Scientist: The target is a bacterial serine aminopeptidase S33 domain-containing protein.

Its sequence is: MELLHLTTADNVKIVANYFPVNRTKHPNPRGWVVFLHMMPATKESWNPLADRLQQEGYAGFAIDLRGHGASGGGPDGYTRFSDAEHQESSRDIDAAIDVLKGLGAREDRITLIGASIGANLALQYVSRHRSFKRCIAFSPGLDYHGIVTKPLIESLPEDKHVLFIGSRDDDRSDDNALDVETLYVAAPYGVDVQKEIVDVGGHGTNILGHNPELIESILVFIQS

The starting minibinder is: DEKERWINMTRDDDDDDDDDDETVTATVTARDSNGKTATLTVTSSDDVDLNEVFEKLDEALDAQ

All structures and binding effects here are computed, not measured.

Does the first trial, I7L/L50D, favour binding or disfavour it?

Colleague: It is predicted to disfavour it strongly. At the start, Ile7 on the binder's first strand rests against target Leu4 and Val99, and Leu50 on its helix against target Tyr18 and Leu103. The variant has no reliable pose. A charged aspartate in that hydrophobic patch is a plausible cause, though the mutations aren't separated.

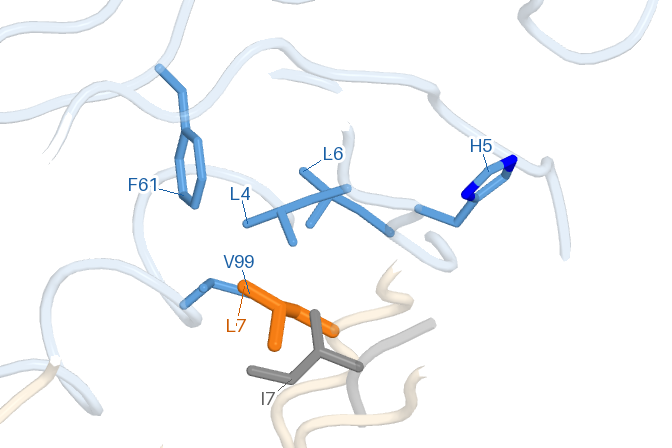
I7L near target Leu4, His5 and Val99, with the old side chain gray, the new one orange and target residues blue. Dashes in these pictures mark polar contacts in a single prediction; a bond that most other predictions lack is treated as absent in the text.

Scientist: What is the impact of E2T/F54L on binding strength?

Colleague: Predicted binding strength increases, making this the best design so far. In a binder loop, Thr2 grazes target Leu3, where the glutamate had no stable contact. On the helix, Leu54 only brushes target Leu103, whereas Phe54 lay against target Glu2, Leu4 and Tyr18.

The pose shifts too. Binder Lys3 gains a backbone hydrogen bond to target Leu3, and binder Glu4 meets target Leu3 and His5, while binder Trp6, Met9 and Arg11 give up some contacts. Longer strand pairing may explain the gain, but neither mutation can be credited alone.

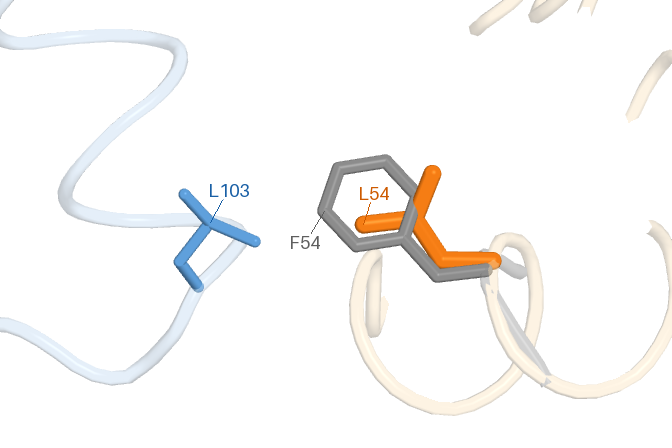
F54L near target Leu103, with the old binder laid onto the new pose.

Scientist: How would I7M change the interaction with the target?

Colleague: It would be expected to weaken it. Like isoleucine, binder Met7 touches target Leu4 and Val99 and bonds to the backbone of target His5, so the contacts don't explain the loss. Perhaps the stiffer, beta-branched isoleucine supports the strand better.

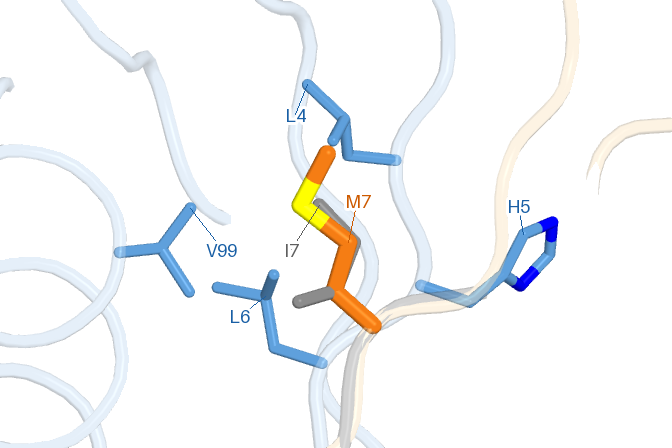
I7M beside target Leu4, His5, Leu6 and Val99.

Scientist: Is the T2D/W6D version a better binder than the best design so far?

Colleague: No, it's predicted to be poorer. Binder Asp2 loses threonine's light touch on target Leu3, and binder Asp6 hydrogen-bonds to target His5 where tryptophan leaned on it. The binder strand gains contacts with target Thr7, but its Lys3, Glu4 and Arg5 lose their hold on target Leu3, apparently a poor exchange.

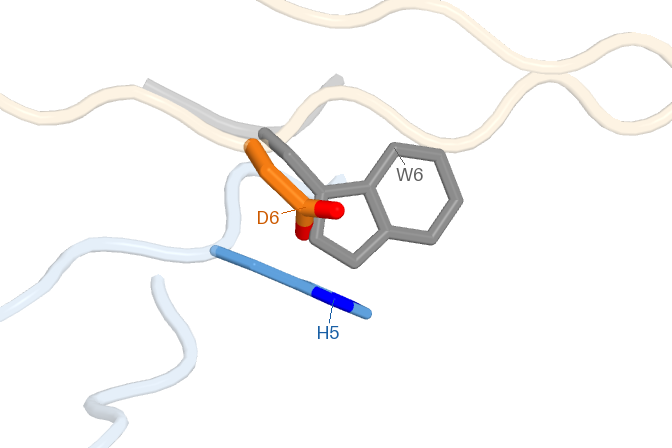
W6D beside target His5.

Scientist: Is I7P enhancing, neutral or detrimental for interface affinity?

Colleague: Severely detrimental, as modelled. Binder Pro7 still reaches target Leu4 and Val99, but the backbone bond to target His5 disappears. Proline has no amide hydrogen to donate, so it probably interrupts the pairing between the strands.

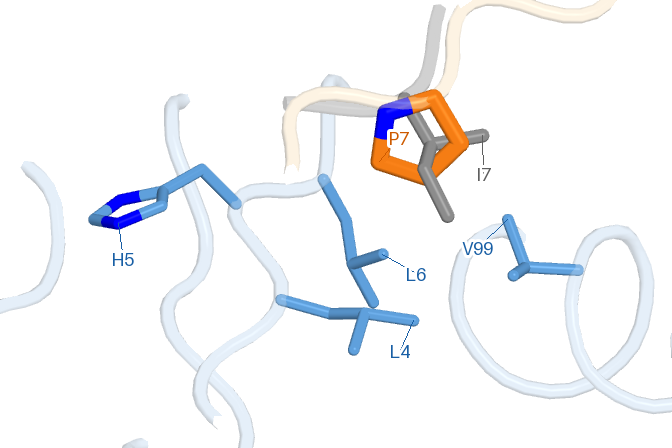
I7P with target Leu4, His5, Leu6 and Val99.

Scientist: With V48I/L54Q, is binding increased, decreased or unchanged?

Colleague: Computed binding is greatly decreased. In a binder loop, Ile48 sits against target Gly102 and bonds to its backbone, where valine only skimmed it. Binder Gln54 loses leucine's faint contact with target Leu103. The pose moves, bringing binder Met9 and Asp47 onto that leucine while binder Lys3 and Glu4 lose contacts with target Leu3 and His5. The strand losses seem to outweigh the gains.

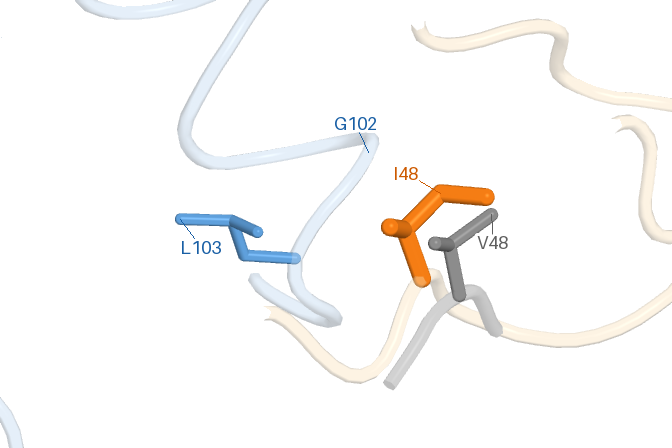
V48I near target Gly102 and Leu103, with the old binder laid onto the new pose.

Scientist: Does R5H favour binding or disfavour it?

Colleague: It heavily disfavours it in the prediction. Histidine keeps this strand position's backbone bonds and its contact with target Leu4, but loses arginine's salt bridge to target Glu2. Binder Lys3 also unpairs from target Leu3. A shorter, mostly neutral side chain is probably a poor partner for that glutamate.

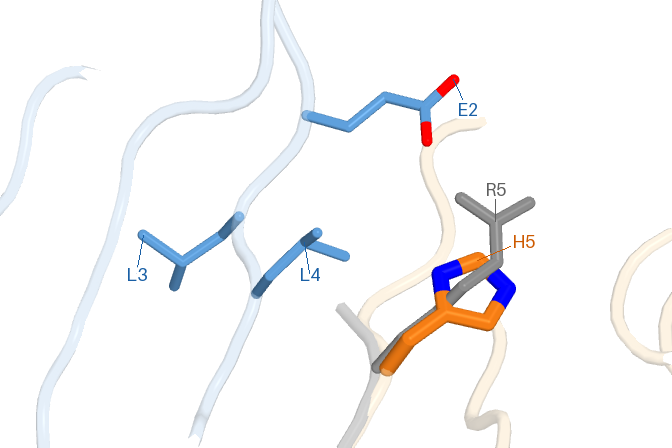
R5H near target Glu2, Leu3 and Leu4.

Scientist: What does K3F/L50I do to binding strength?

Colleague: Predicted strength falls sharply. Binder Ile50 keeps leucine's contacts with target Val99, Gly102 and Leu103. Binder Lys3 lay against target Glu2 and paired with target Leu3, but phenylalanine merely grazes the latter, and binder Glu4 and Arg5 lose their grip there too. That points toward K3F, without clearing L50I.

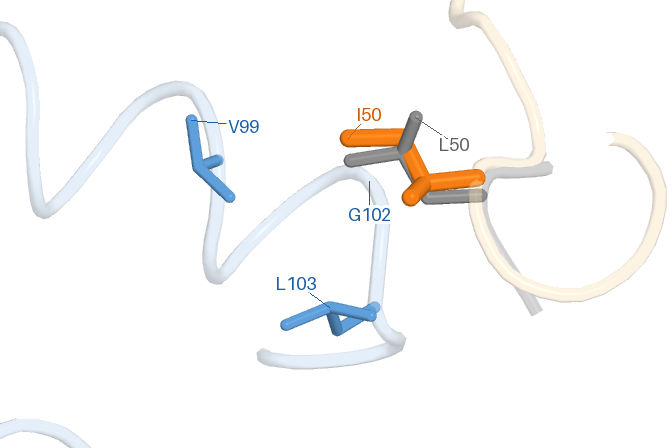
L50I beside target Val99, Gly102 and Leu103.

Scientist: How would E4S change the interaction?

Colleague: It would weaken it, by the prediction. Binder Glu4 lies along target Leu3 and hydrogen-bonds to target His5, while the shorter serine hardly reaches either. Binder Lys3 and Arg5 also lose their backbone bonds to target Leu3, suggesting that this side chain steadies the pairing around it.

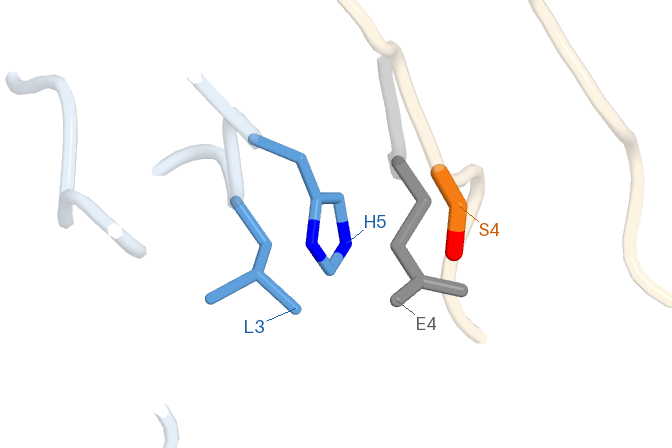
E4S beside target Leu3 and His5.

Scientist: Is the R11M/L50K version a better binder than the best design so far?

Colleague: No, it's predicted to be far poorer, with no trustworthy pose. Binder Arg11 formed a salt bridge with target Asp98, which methionine cannot do. Binder Leu50 nestled among target Val99, Gly102 and Leu103, where a lysine's charge would be costly to bury. Either mutation could be responsible.

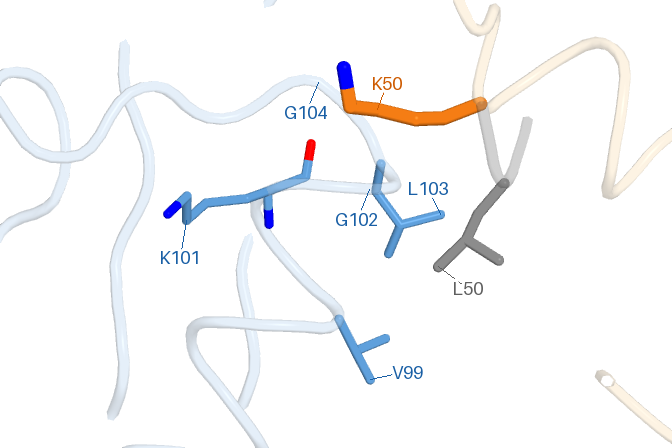
L50K near target Val99, Gly102 and Leu103, with the variant laid onto the earlier design's pose.

Scientist: Would you class N51R/L54W as enhancing, neutral or detrimental?

Colleague: Enhancing for predicted affinity, and both helix mutations are carried forward. Where leucine only brushed target Leu103, binder Trp54 settles against target Leu4 and Leu103 and hydrogen-bonds to target Glu2. Binder Arg51 stays against target Leu103, though without asparagine's bond to its backbone. The large indole may fill the space better, but this trial cannot divide the credit.

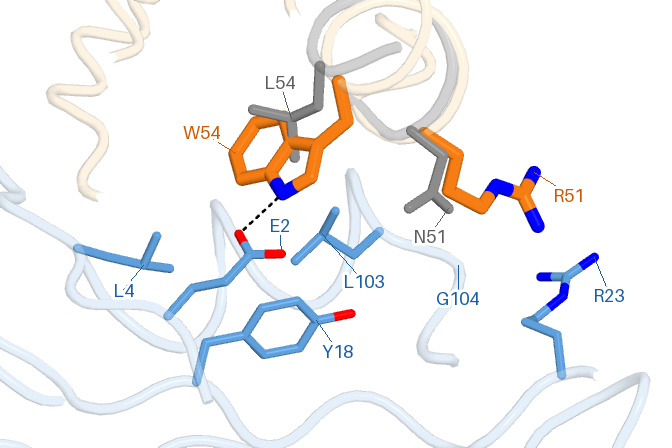
N51R/L54W among target Glu2, Leu4, Tyr18, Arg23, Leu103 and Gly104.

Scientist: Is binding increased, decreased or unchanged by E4Y/W54L?

Colleague: Greatly decreased, as computed. Binder Tyr4 still touches target Leu3 and His5 but lacks glutamate's hydrogen bond, and binder Leu54 returns to skimming target Leu103. The binder strand picks up contacts with target Thr7 and Lys13, while its Lys3 and Arg5 unpair from target Leu3. Once again, that pairing may matter more than the new contacts.

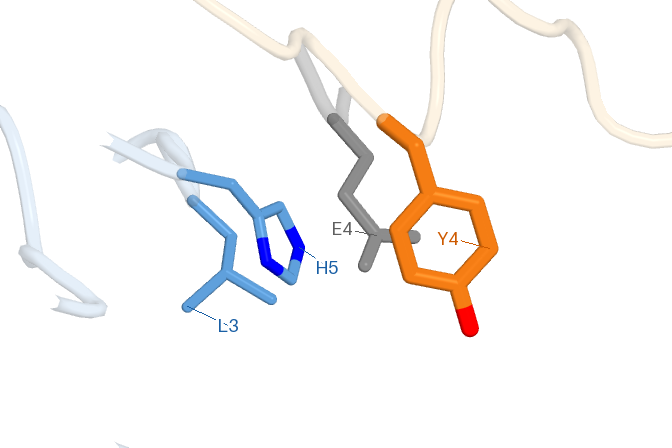
E4Y beside target Leu3 and His5.

Scientist: Does W54N favour binding or disfavour it?

Colleague: Neither, it seems from the prediction, so Trp54 stays. Asparagine loses the contacts with target Glu2 and Leu4 and only just reaches target Leu103, so the contacts don't explain the tie. It suggests that tryptophan is dispensable here, and that N51R and E4Y may have mattered in their respective trials.

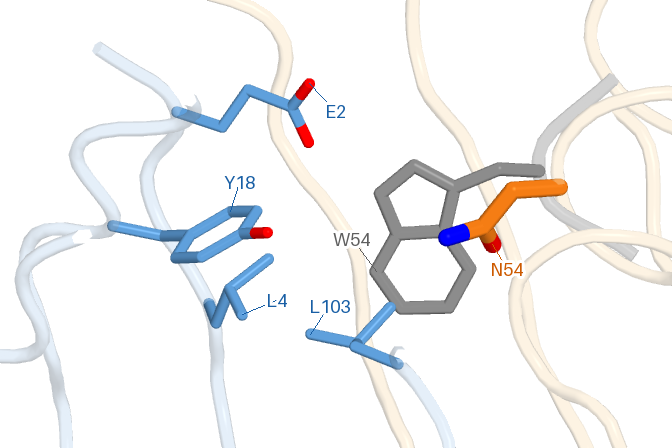
W54N near target Glu2, Leu4, Tyr18 and Leu103.

Scientist: What impact does A26S have on binding strength?

Colleague: Modelled strength drops steeply. Ala26, on the binder's second strand, has no lasting target contact, yet the serine variant cannot be placed with confidence. No lost contact at that position accounts for this; a polar hydroxyl might disturb the binder's own fold.

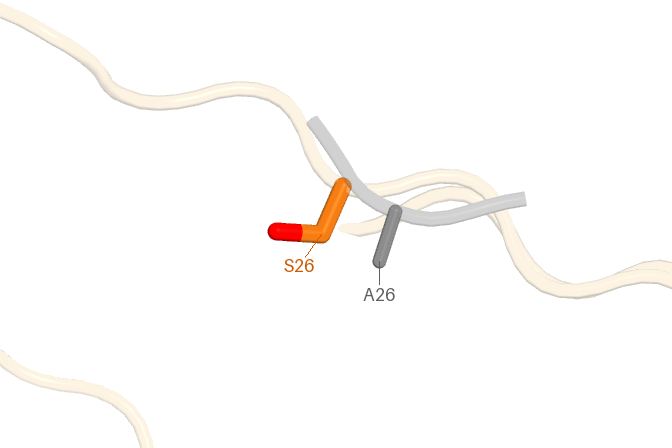
A26S, with the variant laid onto the earlier design's pose and no target residue close enough to draw.

Scientist: How would N8T/T23L change the interaction?

Colleague: It likely wouldn't change predicted binding, and neither mutation is kept. Binder Asn8 and Thr23, on the first and second strands, make no stable target contact. Afterward, binder Thr8 just grazes target Thr7 and binder Leu23 remains uninvolved, consistent with both being peripheral.

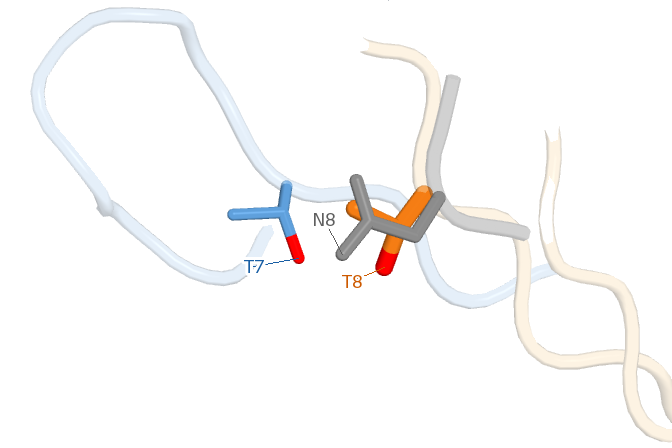
N8T beside target Thr7.

Scientist: Is the M9I version a better binder than the best design so far?

Colleague: Yes, it's predicted to be better, and the mutation is kept. On the binder's first strand, Met9 touched target Val99, while Ile9 lies against target Asp98 as well. Its branched side chain may both suit the strand and fit more snugly against the target helix.

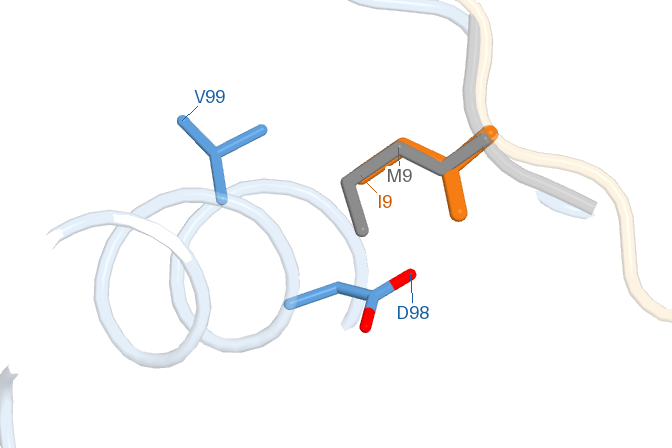
M9I beside target Asp98 and Val99.

Scientist: Which design is best overall?

Colleague: The one carrying E2T/M9I/N51R/F54W. It is predicted to bind far better than the start, with a confidently modelled interface.

Its sequence is: DTKERWINITRDDDDDDDDDDETVTATVTARDSNGKTATLTVTSSDDVDLREVWEKLDEALDAQ

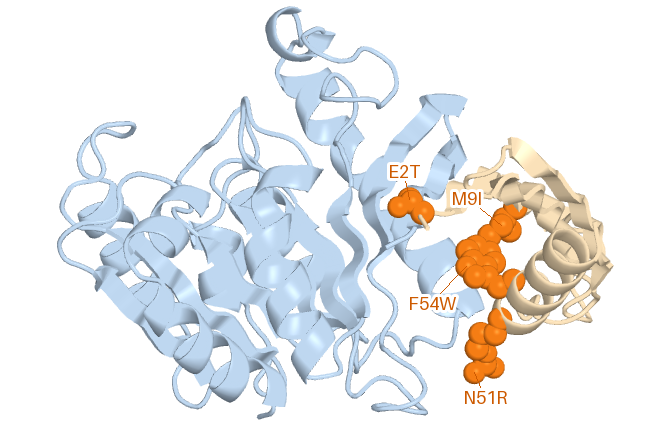
The final complex, with the target pale blue, the binder pale orange and side chains that differ from the start as orange spheres.

Scientist: What does this target want from a binder?

Colleague: The predictions favour a binder strand whose positions 3, 5 and 7 pair with the backbone of target Leu3 and His5. Along it, they favour Glu4 reaching target His5, positively charged Arg5 facing target Glu2, and branched, hydrophobic Ile7 and Ile9, which finish against target Leu4 and Leu6, and Asp98 and Val99, respectively.

Binder Leu50 covers the hydrophobic patch at target Val99 and Leu103, and binder Arg11 and Glu55 form salt bridges with target Asp98 and Arg23, though no trial isolates these positions. With binder Arg51 present, position 54 accepts either tryptophan or asparagine.

The predictions argue against proline in the paired strand, serine at binder position 26 and, less certainly, charge at position 50. Above all, they favour preserving the backbone pairing with target Leu3: every variant that gives it up fares worse, whatever it gains elsewhere.